# Shaping a nanobody against bleomycin resistance protein

The target is bleomycin resistance protein: MDYQTVIPEFVVSNIEKSRHFYCDLLGFSVEYERPEEKFLFLSLEDCQLMLEEGSAEELAQLTYPFGRGVNISFGIEDVPQLHQKLLEADYPIHRPLTKREFRVGDSFIYPHEFAILDPDGYFLRFSE

The binder starts as this nanobody: EVQLVESGGGLVQAGGSLRLSCVASGIDIELGIMAWYRQPPGNERDWVATIDREGTEYADSVKGRFTVSRDNAKNTLYLQMNSLEPEDTATYYCWDQHNMIWGQGTLVTVSS

In silico complex, binder last:
Amino acid sequence: MDYQTVIPEFVVSNIEKSRHFYCDLLGFSVEYERPEEKFLFLSLEDCQLMLEEGSAEELAQLTYPFGRGVNISFGIEDVPQLHQKLLEADYPIHRPLTKREFRVGDSFIYPHEFAILDPDGYFLRFSE
Amino acid sequence: EVQLVESGGGLVQAGGSLRLSCVASGIDIELGIMAWYRQPPGNERDWVATIDREGTEYADSVKGRFTVSRDNAKNTLYLQMNSLEPEDTATYYCWDQHNMIWGQGTLVTVSS
């Protein structure tokens, strides 16, 4: 497995709840973990994300939503398919699936994108 | 166990108002991320409003007409809906983001 140049890490309130969300619902794979640290290294296609459950002291100083002022855009191959999977699981979509238009130099690209929140309120965008 | 129970839905004329309630048990809504969603007949659920400790956020279609609030002592989330339009007809659901739990929903019908 090749590590990406930049890999975000989220502090989460409950690592097993986040494991269920990212792995069972979103389809991330656990590449490795450190159970004694309540730590997961996850991947989905070329995207990588680290999760670690905060200590009791650390969590006492945090309030929802976590990740204020930051969002993460995951580039994945089939955005409409993931969106449909979430609808079938009755998971709420925070920003609807749309075909975006972005200028790149002298041309445009038209990726599909939607957004959801994770259990701690991290804002996740999925884009082609 | 977490439970969310909505109430306050009903039939109302366009231009009218309703106040929806969501009574929560098994969680402390003051500390959470709570939201209202609505499902128009035959459609997907649409986000309406979110409230957390940082404040409130609204979908563009309801800004200025709807207000989300909470009464922490009663552990109850509210949605005040004013200037209702027929397009607001939907089943309204309360959502607890952290526990990923829906309430059962309450039907709002806005007649023209």
């Amino acid at each position: 497995m090749d590590y990406q140049t930049v890999i975000p890490e989220f502090v989460v309130s409950n690592i097993e709840k986040s494991r269920h969300f990212y792995c069972d619902l979103l389809g991330f794979s656990v590449e490795y973990e450190r159970p004694e640290e309540k730590f997961l290294f996850l991947s989905l296609e070329d995207c990588q994300l680290m999760l670690e459950e905060g200590s009791a002291e650390e969590l006492a100083q945090l309030t929802y939503p976590f990740g204020r002022g930051v969002n993460i855009s995951f580039g994945i191959e089939d955005v409409p398919q993931l969106h449909q999977k979430l609808l079938e699981a009755d998971y709420p979509i925070h920003r609807p699936l749309t075909k975006r238009e972005f200028r790149v130099g002298d041309s445009f690209i038209y990726p599909h994108e939607f957004a959801i929140l994770d259990p701690d309120g991290y804002f996740l965008r999925f884009s082609e | 166990e977490v439970q969310l129970v909505e109430s306050g839905g009903g039939l109302v004329q366009a231009g009218g108002s309703l106040r929806l309630s969501c009574v929560a048990s098994g969680i402390d809504i003051e500390l959470g991320i709570m939201a209202w969603y609505r499902q128009p007949p035959g459609n997907e659920r649409d986000w309406v409003a979110t409230i957390d400790r940082e404040g409130t956020e609204y979908a563009d279609s309801v800004k200025g007409r709807f207000t989300v609030s909470r009464d922490n002592a009663k552990n109850t989330l509210y949605l005040q809906m004013n200037s209702l339009e027929p397009e607001d007809t939907a089943t309204y659901y309360c959502w607890d983001q952290h526990n990923m739990i829906w309430g059962q929903g309450t039907l709002v019908t806005v007649s023209s």

The site combines a largely nonpolar patch (target Tyr91, Pro92, Leu117 and Pro119), a loop carrying target Tyr64, Pro65 and Arg68, and a helix presenting target Lys17. The binder's third complementarity-determining loop, CDR3, covers the patch and reaches Lys17, while CDR1 and CDR2 face the Tyr64 loop. Residues are numbered sequentially along each chain, not by an antibody scheme.

All structures and shifts in binding described here are computed, and none is measured. Each mutant is made from, and compared with, the best design so far, called the parent sequence.

## The helix at target Lys17

What does Asn99Ile do in CDR3? The mutant is predicted to bind far worse. Binder Asn99 hydrogen-bonds to target Lys17, which the hydrocarbon side chain of isoleucine cannot do. Losing that partner is a plausible cause, though the mutant has no reliable modelled placement to confirm it.

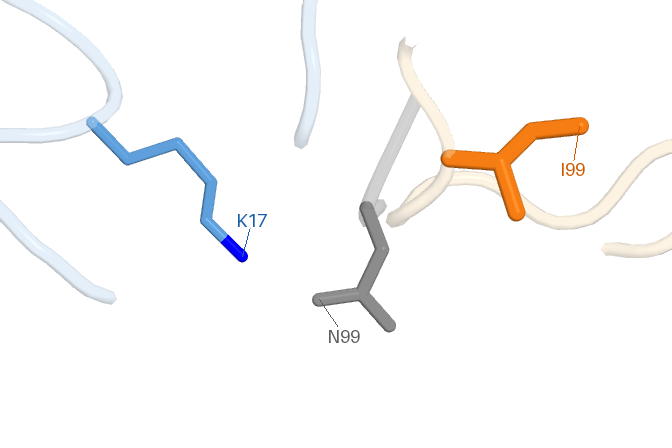
Asn99Ile is overlaid on the parent's pose near target Lys17, with the old side chain gray, the new one orange and the target blue. Dashes in these pictures mark polar contacts in a single prediction; the text counts only contacts that most of the models share.

How does Asn99Gln fare? Predicted affinity is lower, so asparagine stays. Binder Gln99 keeps the hydrogen bond to target Lys17, and binder Met100 gains contact with that lysine, so the contacts do not explain the drop. The two mutants together suggest that an amide suits this position, and the shorter one fits better.

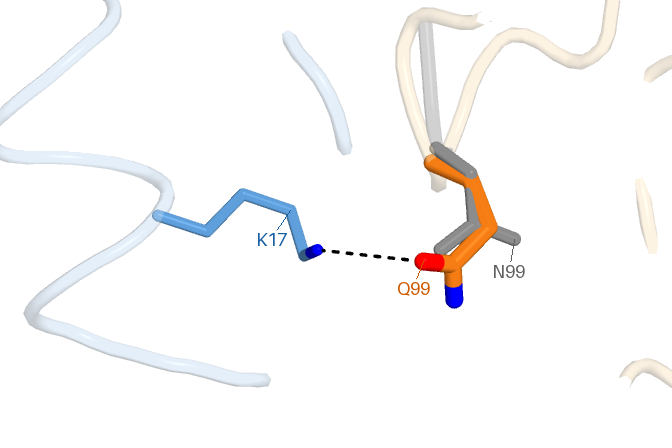
Asn99Gln is shown beside target Lys17.

## The patch around target Tyr91

What comes of Leu31Ile/Gln97Tyr, in CDR1 and CDR3? The pair is predicted to improve binding and becomes part of the parent sequence. Binder residue 31 only grazes target Tyr64 in either form. Binder Gln97 hydrogen-bonds to target Tyr91 and the backbone of Leu117 and Asp118, whereas Tyr97 gives up those bonds, keeps contact with Leu117 and adds Pro92.

Elsewhere, binder Tyr37 gains packing and a hydrogen bond with target Ile93, while binder His98 loses its backbone-mediated bonds with target Lys17 and Pro119. An aromatic ring may suit the nonpolar patch better than an amide, but neither change is tested alone.

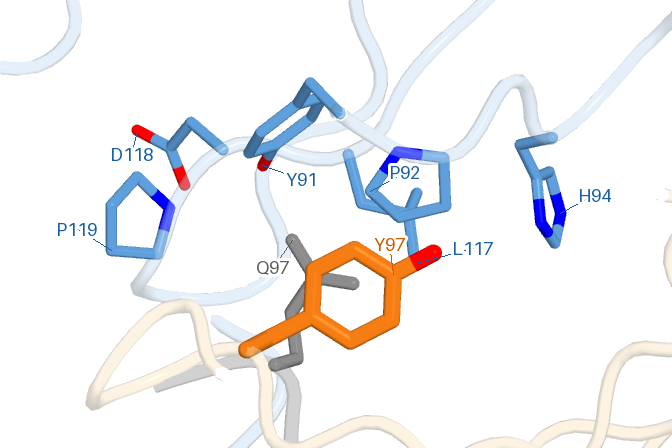
Gln97Tyr is shown among target Tyr91, Pro92, Leu117 and Asp118.

What about Thr50Tyr/Trp95Val, in CDR2 and CDR3? By the model, this mutant is much less likely to bind, and no dependable complex emerges. In the parent, binder Thr50 just brushes target His94, and binder Trp95 lies against target Tyr91 and Pro92. Valine probably cannot cover the same surface, and tyrosine may crowd its neighbours. Either could be responsible.

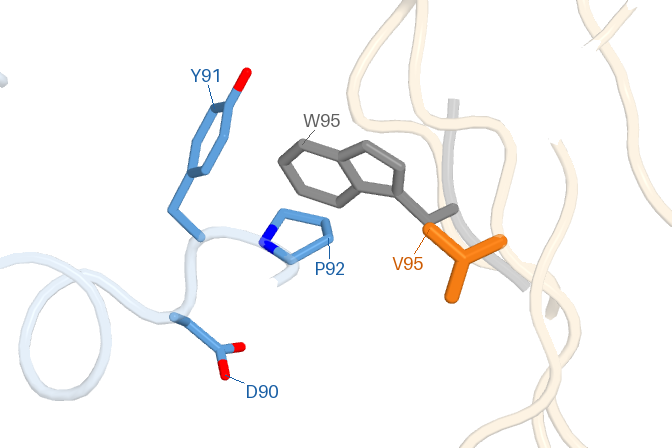
Trp95Val is shown with target Asp90, Tyr91 and Pro92.

How does Glu54Tyr/Tyr97Glu compare? It is predicted to weaken binding greatly, and its position on the target is uncertain. The changes remove a salt bridge between binder Glu54, in CDR2, and target Arg68, along with the ring that rests on target Pro92 and Leu117. A carboxylate at binder position 97 may also be costly, since burying a charge strips it of water.

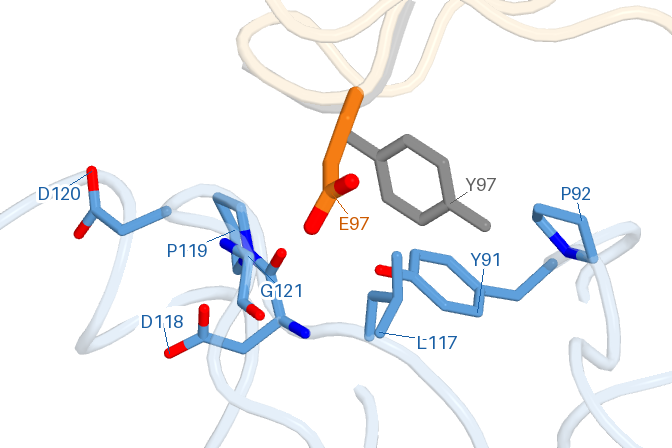
Tyr97Glu is laid onto the parent's pose near target Pro92, Leu117, Asp118 and Asp120.

What is the effect of Trp95Leu alone? Predicted affinity is far lower, with no trustworthy bound structure. Leucine is hydrophobic but lacks the broad, flat ring that binder Trp95 sets against target Tyr91 and Pro92. This single change suggests that size and shape matter here as well as nonpolar character.

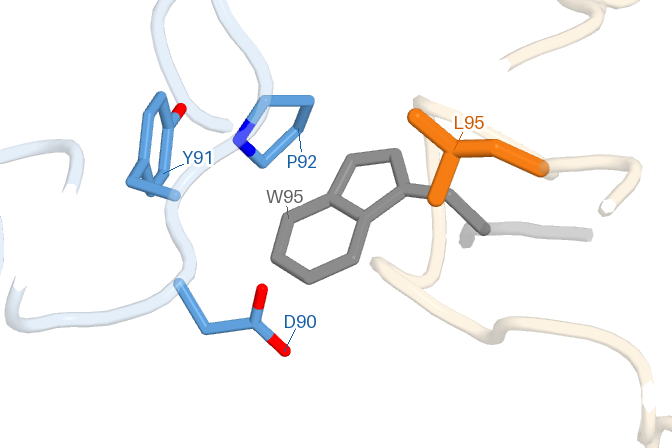
Trp95Leu appears beside target Asp90, Tyr91 and Pro92.

And Met100Leu, further along CDR3? The mutant is predicted to bind much worse. In the parent, binder Met100 spans target Phe21, Tyr91 and Pro119, but leucine reaches only Pro119. Binder His98 regains a backbone hydrogen bond to target Lys17, evidently without making up the difference. Methionine's flexible, unbranched chain probably reaches aromatic rings that a branched one misses.

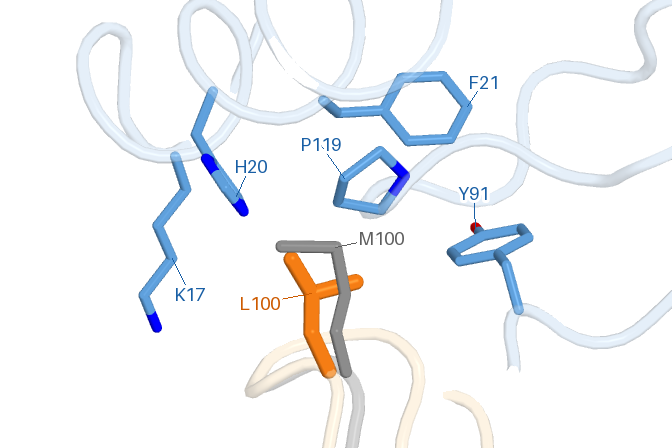
Met100Leu is shown with target Phe21, Tyr91 and Pro119.

## The surface from target Tyr64 to Pro119

What happens with Ile33Leu in CDR1? It is predicted to strengthen binding, and the mutant becomes the parent sequence. Binder Ile33 touches target Tyr64, Pro65 and Asp120, while leucine keeps only Tyr64. Binder Tyr97 gains contact with target Pro119 as binder Met100 loses it.

The hydrogen bond from binder Tyr37 to target Ile93 also goes, as does the salt bridge from binder Glu57 to target Arg95. These contacts do not readily explain the gain, although moving the side chain's branch point may let the loops settle more comfortably.

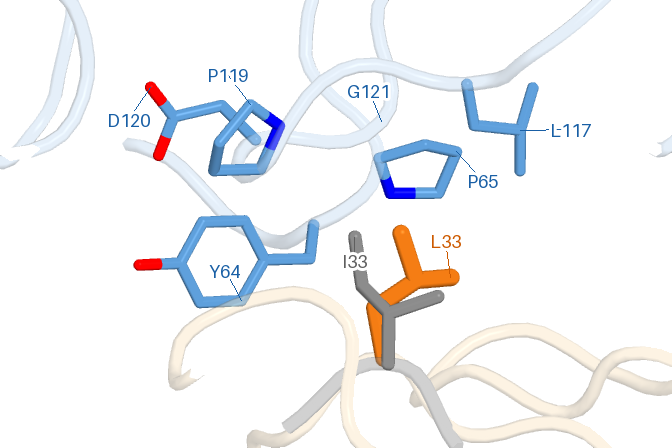
Ile33Leu is shown near target Tyr64, Pro65 and Asp120.

Where does Ile31Asp/Tyr97Gln lead? Predicted affinity is much lower. Binder Gln97 recovers its hydrogen bonds to target Tyr91 and the backbone of Leu117 and Asp118, but lacks tyrosine's contact with Pro119. Binder Asp31, like isoleucine, hardly meets target Tyr64, and the salt bridge from binder Glu57 to target Arg95 returns. Added polar contacts thus do not ensure a better prediction. The cost may come from the lost ring, the new charge or both.

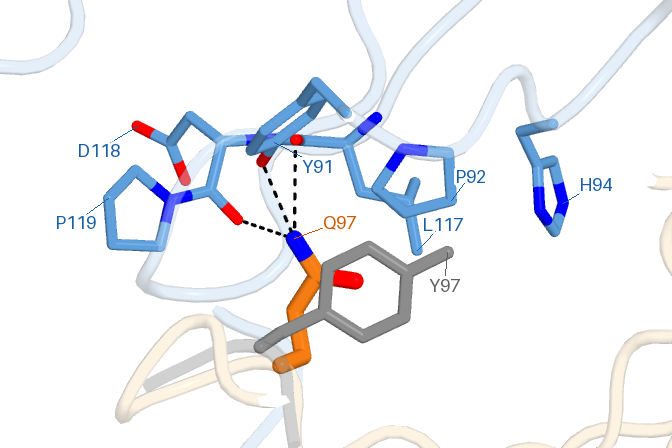
Tyr97Gln is shown among target Tyr91, Leu117, Asp118 and Pro119.

What do the CDR3 changes Trp95Val/Met100Ile do? They are predicted to impair binding severely. Binder Val95 loses target Tyr91 and only skims Pro92. Binder Ile100 touches both of those residues but gives up methionine's contacts with target His20 and Phe21. Gains elsewhere, including binder Trp47 against target Arg95, apparently cannot offset the thinner cover over the patch.

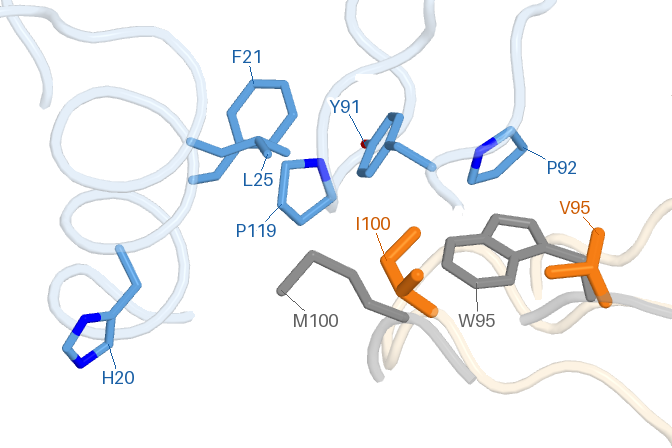
Trp95Val/Met100Ile is shown with target His20, Phe21, Tyr91 and Pro92.

## CDR2 and the target's Tyr64 loop

How does Asp52Lys/Tyr97Lys turn out? The model rates it far less likely to bind and cannot place it with confidence. In the parent, binder Asp52 lies against target Tyr64 and Pro65, and binder Tyr97 against target Leu117 and Pro119. One lysine may be repelled by nearby target Arg68, while the other would bring a charge onto nonpolar surface.

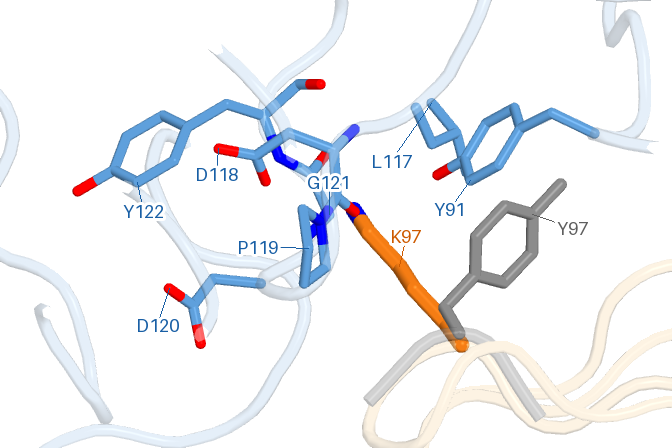
Tyr97Lys is overlaid on the parent's pose near target Leu117, Asp118 and Pro119.

What follows from Leu33Arg/Glu57Gln? This mutant is predicted to bind far worse, and its contacts cannot be read reliably. Binder Leu33 rests on target Tyr64 in the parent, whereas binder Glu57, in CDR2, scarcely reaches target His94. A long, charged arginine in leucine's place seems the likelier problem, but the effects are not separated.

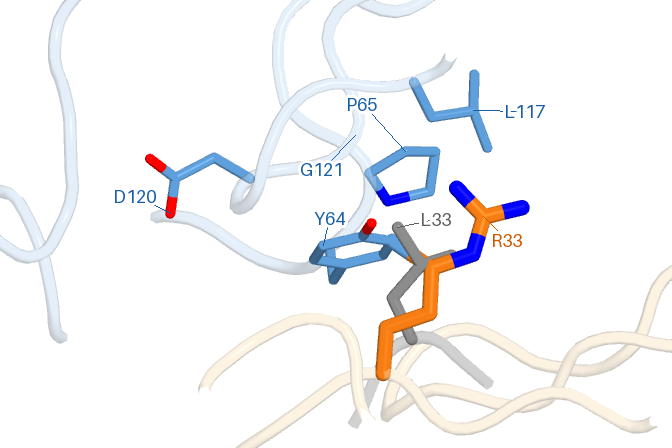
Leu33Arg is shown near target Tyr64, Pro65 and Asp120.

What about Asp52Glu/His98Asn, in CDR2 and CDR3? Predicted affinity is higher, and both changes pass into the parent sequence. Binder Glu52 keeps target Pro65, leaves Tyr64 and forms a salt bridge with Arg68, plausibly through its extra reach. Binder Asn98 loses histidine's hydrogen bond to target Tyr64 but still lies against the ring. It also bonds through its own backbone to target Lys17, and to the backbone of target Pro119.

Binder Met100 regains target Pro119, while binder Glu54 stops packing against target Arg68. Either change, or both, could supply the gain.

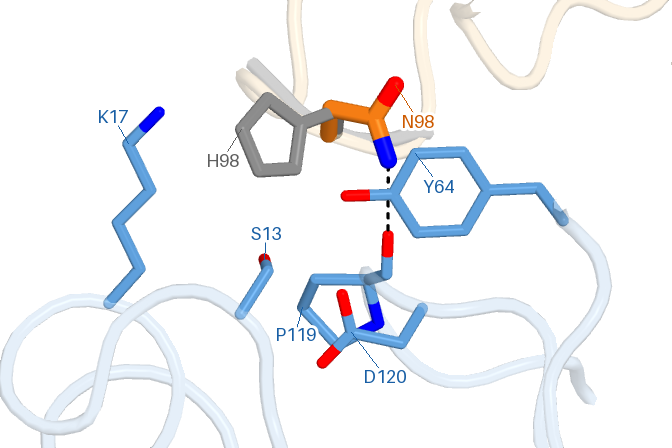
His98Asn is shown with target Lys17, Tyr64 and Pro119.

## CDR3 between target Tyr91 and Lys17

What is the result of Trp95Arg/Asn99Trp? The pair is predicted to weaken binding sharply, leaving no credible bound arrangement. It removes both the binder's ring on target Tyr91 and Pro92 and its amide bonded to target Lys17. The outcome agrees with the earlier single changes at each position.

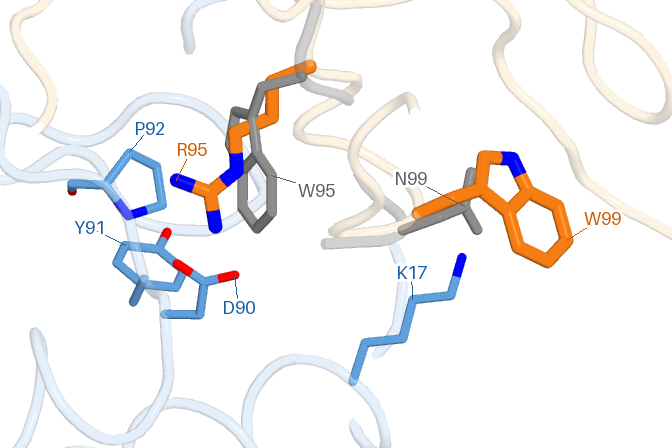
Trp95Arg/Asn99Trp is laid onto the parent's pose with target Lys17, Asp90, Tyr91 and Pro92.

How does Asn98Phe/Met100Ile fare? It is much less likely to bind, by the model. Binder Phe98 still meets target Tyr64, but the hydrogen bonds to target Lys17 and Pro119 disappear. Binder Ile100 holds target Tyr91 while losing Phe21 and Pro119. Both positions shed contacts, so both may contribute.

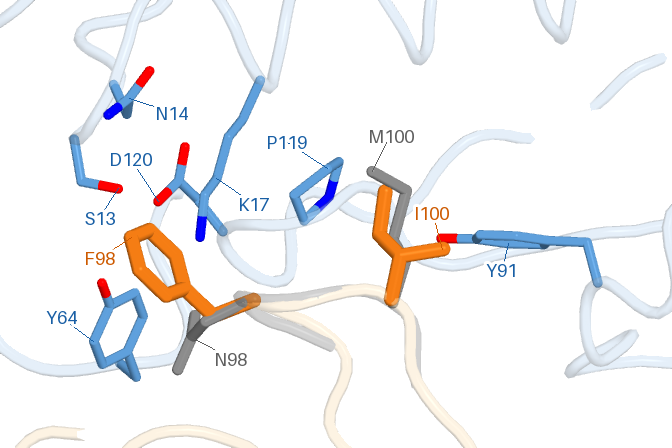
Asn98Phe/Met100Ile is shown among target Lys17, Tyr64, Tyr91 and Pro119.

## CDR1 against target Tyr64

What does Gly32Asn/Leu33Asp do? Predicted affinity is far lower, and the model finds no convincing fit. Binder Gly32 lies at the edge of target Tyr64, with Leu33 against its ring. Aspartate would replace that nonpolar contact with a negative charge near target Asp120, and losing glycine may restrict the loop's shape.

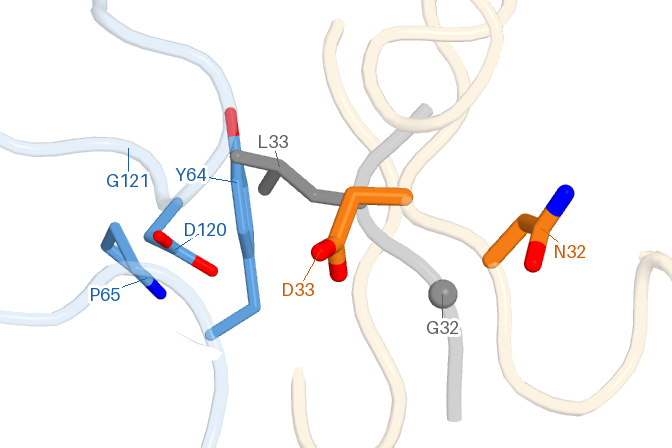
Gly32Asn/Leu33Asp is shown near target Tyr64, Pro65 and Asp120.

And Leu33Met/Tyr97Asp? These changes are predicted to impair binding greatly, with no reliable complex to inspect. Methionine keeps binder position 33 nonpolar beside target Tyr64, whereas aspartate replaces the ring on target Leu117 and Pro119 with a short, charged group. Chemistry points to the aspartate, though methionine is not tested alone.

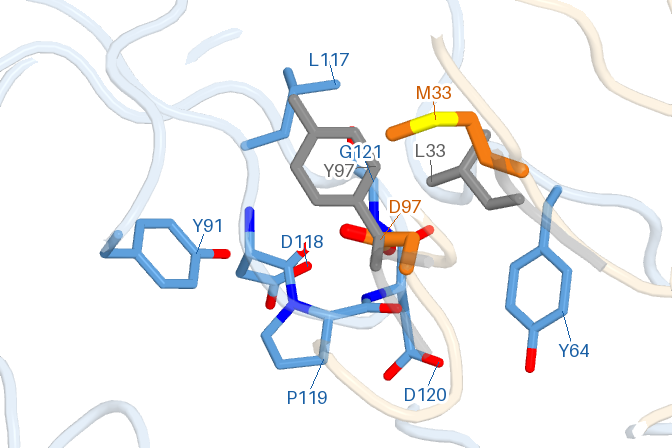
Leu33Met/Tyr97Asp is overlaid on the parent's pose near target Tyr64, Leu117 and Pro119.

## The whole interface

The best design carries Leu31Ile/Ile33Leu/Asp52Glu/Gln97Tyr/His98Asn and is predicted to bind far better than the starting nanobody: EVQLVESGGGLVQAGGSLRLSCVASGIDIEIGLMAWYRQPPGNERDWVATIEREGTEYADSVKGRFTVSRDNAKNTLYLQMNSLEPEDTATYYCWDYNNMIWGQGTLVTVSS

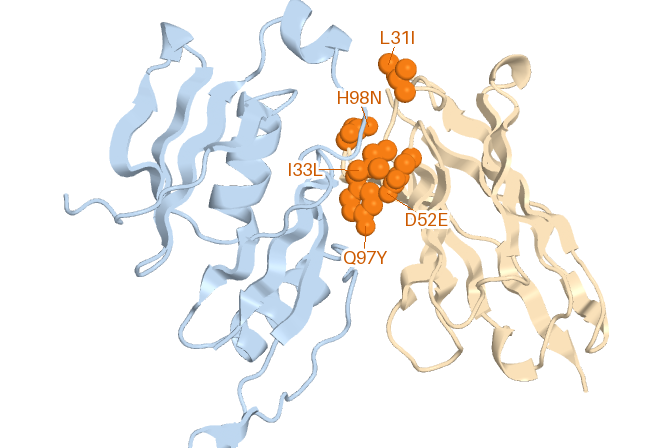
The final complex shows the target in pale blue and the binder in pale orange, with side chains that differ from the start as orange spheres.

What does this target want from a binder? The predictions favor a CDR3 that covers the nonpolar patch with large side chains: Trp95 on target Tyr91 and Pro92, Tyr97 on target Leu117 and Pro119, and flexible Met100 across target Phe21, Tyr91 and Pro119. Beside them, they favor the binder's small polar Asn98 and Asn99, both hydrogen-bonded to target Lys17.

At the neighbouring loop, they favor binder Leu33 against target Tyr64 and an acidic Glu52 that reaches target Arg68. The binder's unchanged framework completes the modelled interface, with Tyr37 and Trp102 on target Pro92, Trp47 on target His94 and Arg45 paired with target Asp90. Single changes support the preferences at binder positions 33, 95, 99 and 100, while those at 52, 97 and 98 rest on paired changes.

The predictions argue against shrinking binder Trp95, putting a branched side chain at 100, or making 99 longer or nonpolar. Charge at binder position 33 or 97 also looks best avoided, since every such mutant is predicted to bind far worse, although each carries a second change.